The target is UPF0235 protein NCS13_1_0901, from unclassified Neochlamydia: MFKSNLAPIYLPIKVVLKAKKSEIAGWENDRLRIRLSAIPEKGLANDELLRLLSITLGIPKTSLQIVQGKTARLKIVRIEGLSPQTLHHILLSK

The starting nanobody, numbered sequentially along its chain: EVQLLESGGGEVQPGGSLRLSCAASGFTFSNYYMSWYRQAPGKQREWVSTIATRGYTIYAESVKGRFTISRDNAKNTLYLQMSSLRAEDTAVYYCAKAVVIGGIVYVGLDPKYWGQGTLVTVKP

Predicted starting complex, target first:
């Protein structure tokens, strides 16, 4: 089986907590704004973030990793196993 | 025309430190994400680190905690501070304009513009 050896992609994110629902809220210049309904308790917001991205991007949570800003609103998520074309279609289309 | 000129390479003992510089011209440096790549003898070129226009840096796992990327927009200069150097860090190091689309960093896509490289040799 050929695994496509796709290089990782780094997605910059700005998190807003205590929202009414968890959702992708659009781009603010260099960062994807994401609203999360989680309260700012240990690990809850990060798990909700990765779950939302997993569902949105159609990839397993294990293909996503917060590599920077684990305790901050400004985060970087490393994405594995997704082509640039697919990522653009999902996040930058329309 | 875009020009990137790396410097600061040399020989160093294991555990040592070096600081690489990259002088940039021919574009508005402060508007671009910048990257370091390296190529060891007989190996493919690999991504080392990227620095955004504002505030964030990312690193390959092999260099995280040992290397620090930085920039001085007033001097149009990109830096790589390398510490705790190991034999496997021996490579030609290249400065590049990063491949970024809509804020997303694509470390696996080849940059359009590269410098000539500077050689770092970590002695056994």
């Amino acid at each position: 089986m050929f695994k496509s050896n796709l290089a990782p992609i780094y997605l910059p994110i700005k998190v807003v907590l205590k929202a009414k629902k968890s959702e992708i809220a659009g781009w603010e210049n260099d960062r994807l704004r994401i609203r999360l309904s989680a309260i700012p308790e240990k690990g809850l917001a990060n798990d909700e973030l990765l779950r939302l991205l997993s569902i949105t991007l159609g990839i397993p949570k294990t293909s996503l990793q917060i590599v920077q800003g684990k305790t901050a609103r400004l985060k970087i998520v490393r994405i594995e196993g997704l082509s640039p074309q697919t990522l653009h279609h999902i996040l930058l289309s329309k | 025309e875009v020009q990137l000129l790396e410097s600061g390479g040399g020989e160093v003992q294991p555990g040592g430190s070096l600081r690489l510089s990259c002088a940039a011209s021919g574009f508005t440096f402060s508007n671009y994400y910048m990257s370091w790549y390296r190529q060891a003898p007989g190996k493919q070129r690999e991504w080392v680190s990227t620095i955004a226009t504002r505030g964030y840096t990312i690193y390959a796992e092999s260099v995280k905690g040992r290397f620090t990327i930085s920039r001085d927009n007033a001097k149009n200069t990109l830096y790589l501070q390398m510490s705790s150097l190991r034999a496997e860090d021996t490579a030609v190091y290249y400065c590049a304009k990063a491949v970024v689309i809509g804020g997303i960093v694509y470390v696996g896509l080849d940059p359009k513009y590269w410098g000539q490289g500077t050689l770092v040799t970590v002695k056994p």

All structures and changes in binding described here are computed predictions, not measurements.

## Step 1: Y56R + G102E

Y56R + G102E, in CDR2 and CDR3, ranks far lower than the start. Y56 originally rests against target P12 and I76, while G102 grazes target W27. The variant cannot be placed reliably, so it is only an inference that charge suits one of these sites poorly.

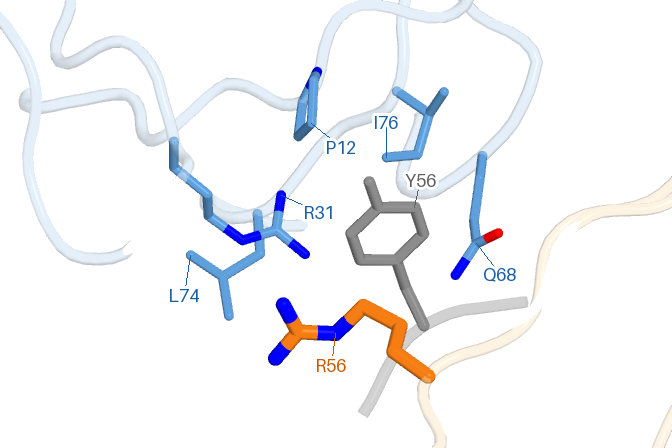
Y56R near target P12, R31 and I76, with the old side chain gray, the new one orange and target residues blue. Throughout, dashed lines are the polar contacts of just the one model drawn; the text counts only contacts that most of the models share.

## Step 2: I104L + Y106V

The CDR3 pair I104L + Y106V is predicted to bind far worse. In the start, I104 sits against target L11, W27 and L87, and Y106 covers target I9, P84, L87 and H88, hydrogen-bonding to the histidine. Valine probably cannot span that patch, but no dependable pose emerges, and neither swap can be singled out.

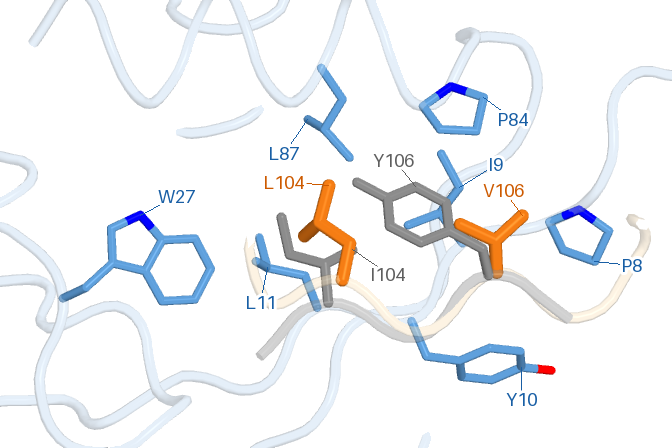
I104L + Y106V with target I9, L11, W27, P84 and L87.

## Step 3: I58V + Y106F

The calculation strongly disfavors I58V + Y106F. One swap shortens a CDR2 side chain lying on target Y10 and I76; the other removes the hydroxyl available to bond with target H88. The variant's placement is uncertain, so contacts cannot explain why such modest changes cost so much.

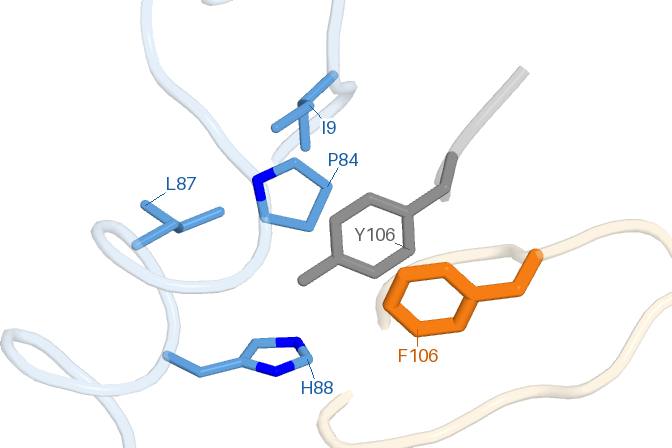
Y106F, overlaid on the earlier design's pose, beside target I9, P84, L87 and H88.

## Step 4: I104Y + V107W

With I104Y + V107W, the design ranks far lower, and the start remains the current lead. Bulky aromatics replace the isoleucine in the target's L11, W27 and L87 patch and the valine against target P8 and Y10. Crowding is plausible, though there is no trustworthy pose to confirm it.

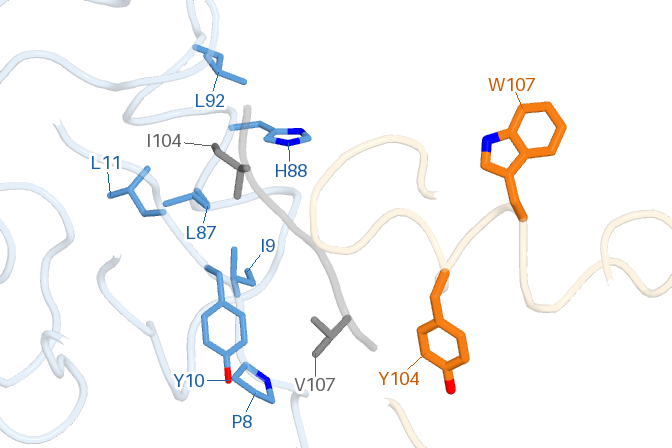
I104Y + V107W, overlaid on the earlier design's pose, near target P8, Y10, L11 and L87.

## Step 5: N31S + V107P

N31S + V107P is predicted to bind better and becomes the current lead. Position 31, in CDR1, has no persistent target contact before or after. P107 keeps the valine's packing against target Y10 but gives up target P8. Proline restricts the backbone and may steady CDR3 in a useful shape, although the two swaps are not tested separately.

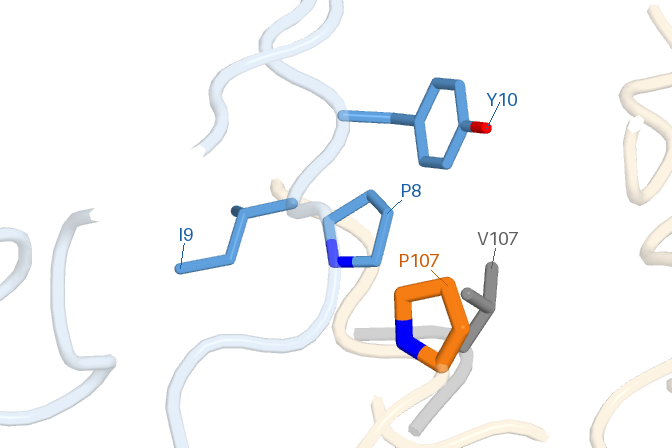
V107P beside target P8, I9 and Y10.

## Step 6: G102R

The modelled interface improves with G102R, which is carried forward. Glycine only brushes target W27 and D30, whereas arginine lies against target W27 and L92. No salt bridge appears, so the benefit probably comes from a long side chain covering aromatic and aliphatic surface that glycine leaves open.

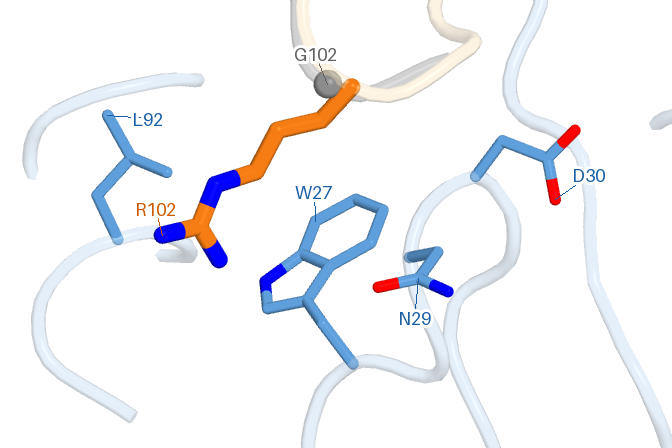
G102R among target W27, N29, D30 and L92.

## Step 7: Y56F + I104L

Y56F + I104L ranks lower than the current lead. F56 keeps target I76 and adds P12, L104 retains the isoleucine's partners, and binder Y33 gains a hydrogen bond to target D30. However, binder Y106 loses target L87. Different branching at 104 may disturb its neighbor's fit, but either swap could be responsible.

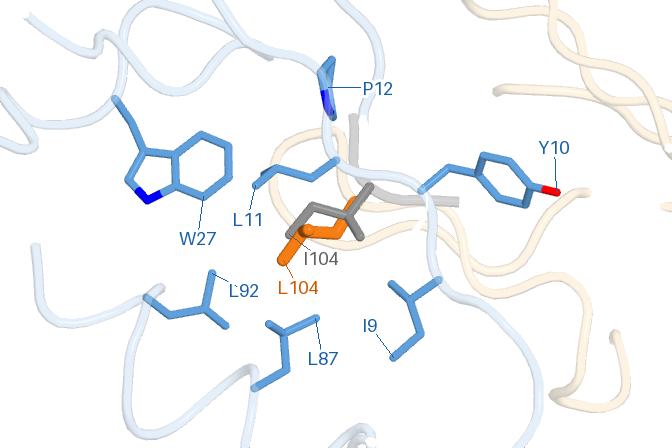
I104L with target L11, W27, L87 and L92.

## Step 8: Y33H + P107L

Under Y33H + P107L, the modelled interface deteriorates sharply. In CDR1, H33 loses the tyrosine's faint contact with target D30. L107 keeps target Y10 and adds packing and a backbone hydrogen bond to target P8. Binder Y56 and R102 also gain contacts, but the salt bridge from framework E61 to target R78 disappears, and may matter more than these additions.

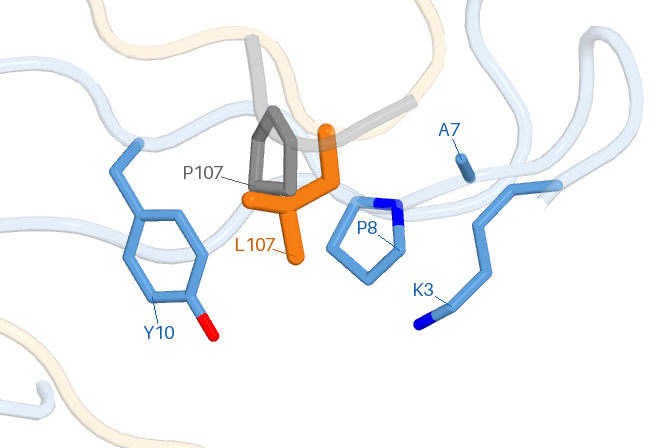
P107L near target K3, A7, P8 and Y10.

## Step 9: Y59L

Y59L leaves predicted binding about the same and is not kept. Tyrosine and leucine alike only skim target Y10, suggesting that the ring at this CDR2 position contributes little to the interface.

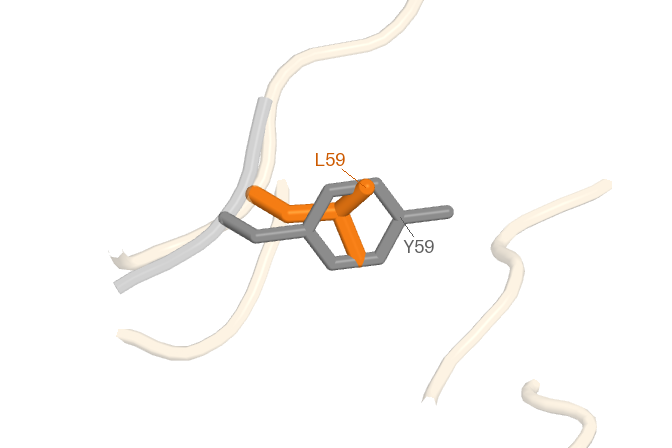
Y59L, with no target residue close enough to be drawn.

## Step 10: Y32N + I58L

Y32N + I58L ranks level with the current lead, which stays. Neither side chain at CDR1 position 32 engages the target steadily. L58 meets target Y10 just as isoleucine does, consistent with an even exchange between hydrophobic residues of equal size.

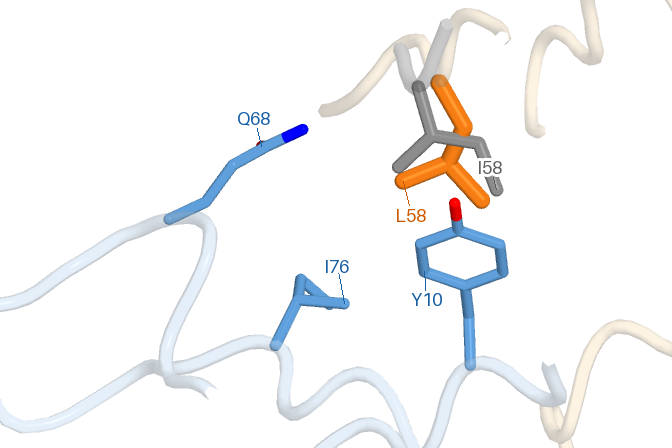
I58L beside target Y10, Q68 and I76.

## Step 11: V105W

V105W, in CDR3, is heavily disfavored by the calculation. The backbone hydrogen bond to target Y10 survives, and the indole now packs against that residue. Meanwhile binder W47 loses target Y10, binder T57 loses its backbone hydrogen bond to target Q68, and binder E61 loses its salt bridge. The large ring seems to claim Y10 at the expense of the framework and CDR2.

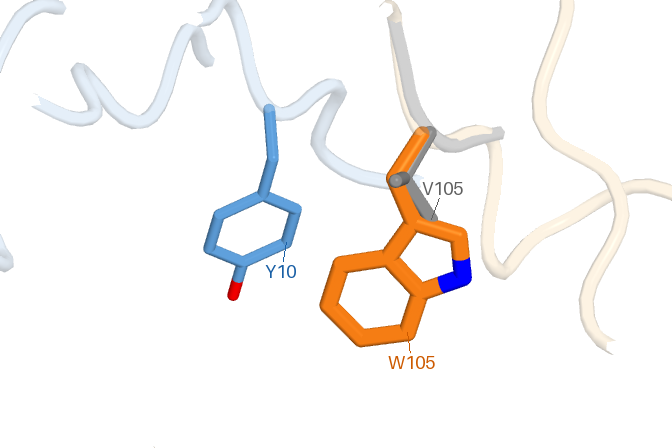
V105W beside target Y10.

## Step 12: G108F + L109W

Predicted binding is far worse with the CDR3 swaps G108F + L109W. Where glycine grazes target A7, F108 lies on A7 and P8. W109 keeps target P84 and adds target K3, and binder D110 reaches target M1. These gains do not explain the drop; perhaps the loop needs glycine's flexibility or cannot accommodate the bulk.

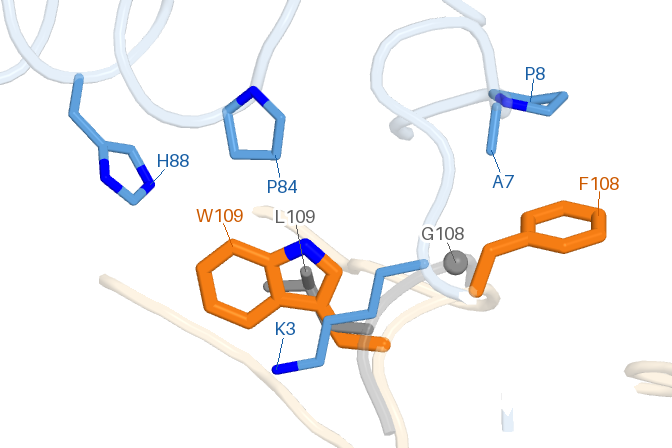
G108F + L109W with target K3, A7, P8 and P84.

## Step 13: P107L

On its own, P107L ranks far lower. As in step 8, leucine keeps target Y10 and adds packing and a backbone hydrogen bond to target P8, while binder E61 parts from target R78. This swap is therefore enough to cause a large drop without Y33H. A rearranged CDR3 may shift how the framework meets the target.

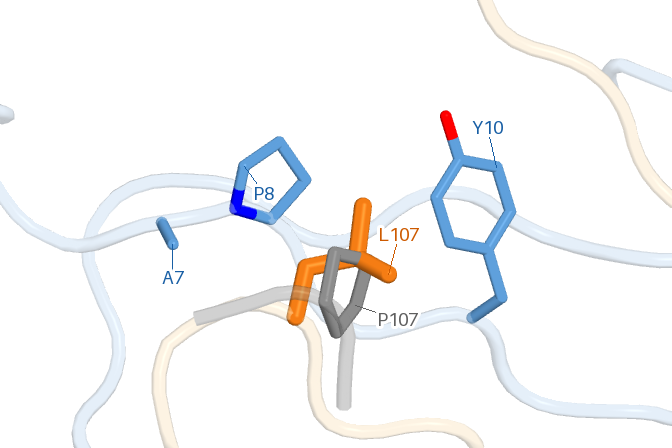
P107L beside target A7, P8 and Y10.

## Step 14: I104V

The calculation is essentially indifferent to I104V, and the current lead keeps isoleucine. Valine holds target W27 but no longer reaches target L11 or L87, and binder Y106 also loses L87. Since that last loss is tolerated here, it is unlikely to explain step 7 alone. Branching at the beta carbon, shared by valine and isoleucine, may matter more than reach.

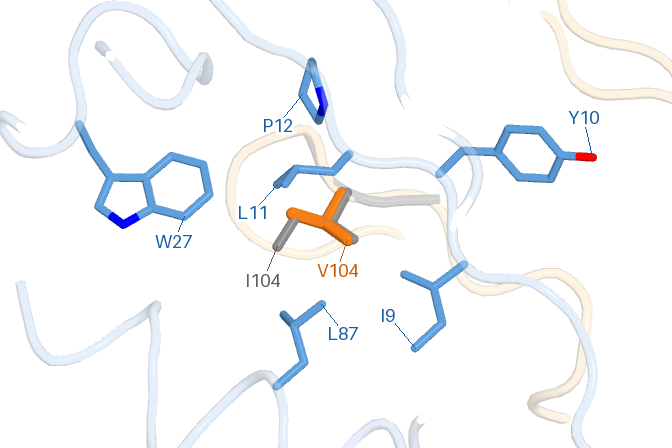
I104V with target L11, W27 and L87.

## Step 15: Y106G + P107N

The modelled interface deteriorates greatly with Y106G + P107N. G106 abandons target I9, P84, L87 and H88 and merely brushes P8, while N107 moves from target Y10 to A7. Binder R102 loses target L92, and new contacts from binder Y33 and I101 do not compensate. The pair probably removes both hydrophobic cover and loop rigidity.

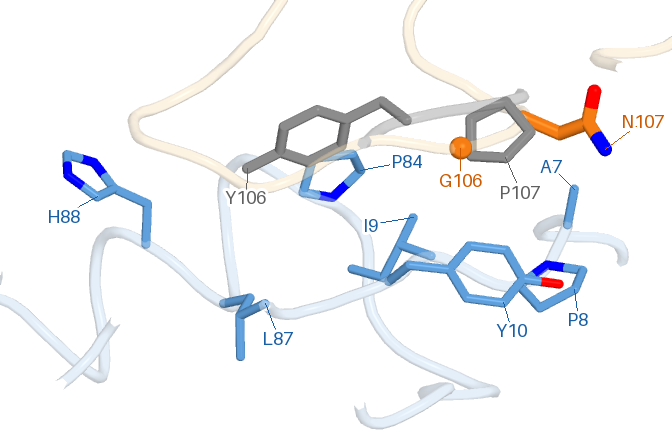
Y106G + P107N near target A7, I9, Y10, P84 and L87.

## Step 16: Y33F + Y56F

Y33F + Y56F is predicted to bind about as well as the current lead and is not adopted. F33 loses a marginal contact with target D30, while F56 keeps target I76 and adds P12. Both hydroxyls look dispensable, which makes I104L the likelier cause of the decline in step 7.

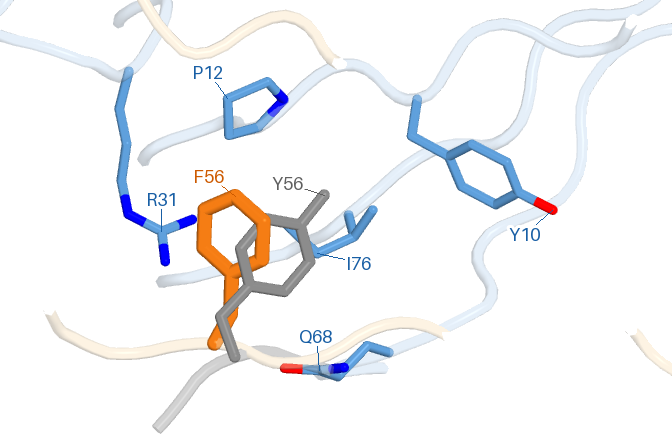
Y56F among target Y10, P12, Q68 and I76.

## Step 17: I58L + Y106F

I58L + Y106F ranks higher and becomes the current lead. L58 stays on target Y10. F106 keeps target I9, P84 and L87 but loses both packing and the hydrogen bond with H88, while binder I101 gains target L92. Phenylalanine may better suit this largely nonpolar patch, given that I58L made little difference in step 10, though neither swap is isolated. Suspicion for step 3 shifts toward I58V, albeit in a different background.

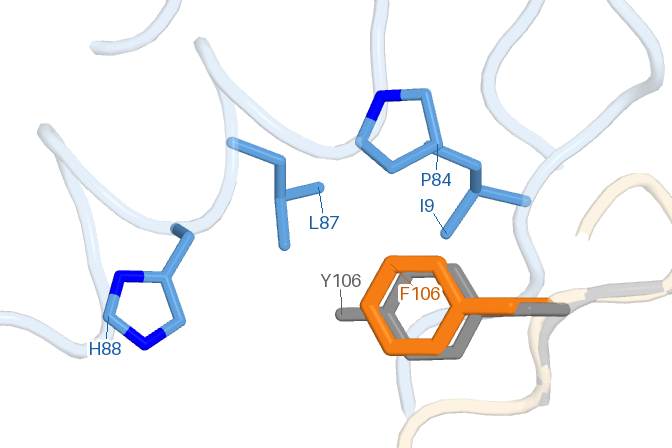
Y106F beside target I9, P84, L87 and H88.

## Step 18: G103K

G103K, in CDR3, is predicted to bind far worse. Glycine lightly touches target Y10, P12 and D30; lysine packs against D30 without forming a salt bridge. Binder K64 also ends up near target R78, bringing positive charges together. That repulsion may contribute, as may the loss of glycine's backbone freedom.

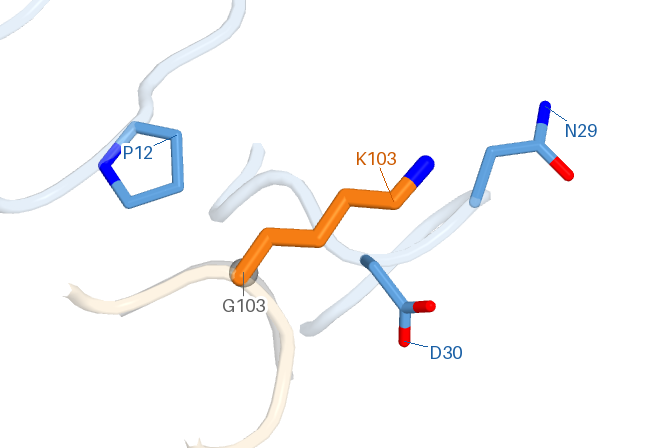
G103K near target P12, N29 and D30.

## The best design and what the target wants

The best design carries N31S + I58L + G102R + Y106F + V107P. It ranks far higher than the start, and its interface is predicted with confidence.

Its sequence: EVQLLESGGGEVQPGGSLRLSCAASGFTFSSYYMSWYRQAPGKQREWVSTIATRGYTLYAESVKGRFTISRDNAKNTLYLQMSSLRAEDTAVYYCAKAVVIRGIVFPGLDPKYWGQGTLVTVKP

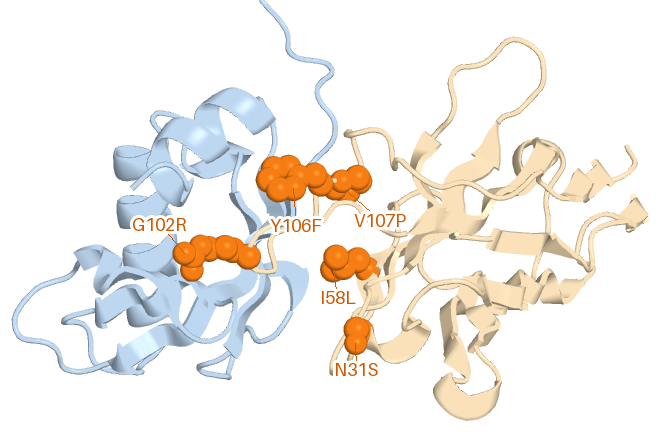
The whole final complex, with the target pale blue, the binder pale orange and side chains that differ from the start as orange spheres.

The predictions favor a largely hydrophobic CDR3 whose backbone pairs with the target strand at Y10 through binder V105. They prefer an aromatic ring at 106, phenylalanine in the best design, over target I9, P84 and L87. Isoleucine or valine at 104 sits against target W27, and arginine at 102 covers target W27 and L92. Proline is the preferred residue tried at 107, with glycines retained at 103 and 108 and leucine at 109 against target P84.

Outside CDR3, the favored arrangement has W47 and leucine or isoleucine at 58 on target Y10, an aromatic at 56 on target I76, T57 hydrogen-bonded to target Q68, and E61 paired with target R78. Binder positions 32, 33 and 59 appear more forgiving.

The calculation disfavors lysine at 103, tryptophan at 105 and leucine at 107, along with paired swaps that strip the ring from 106 or put bulky aromatics at 108 and 109. Extra local contacts are a poor guide to predicted binding, especially when the framework's salt bridge is lost as they form.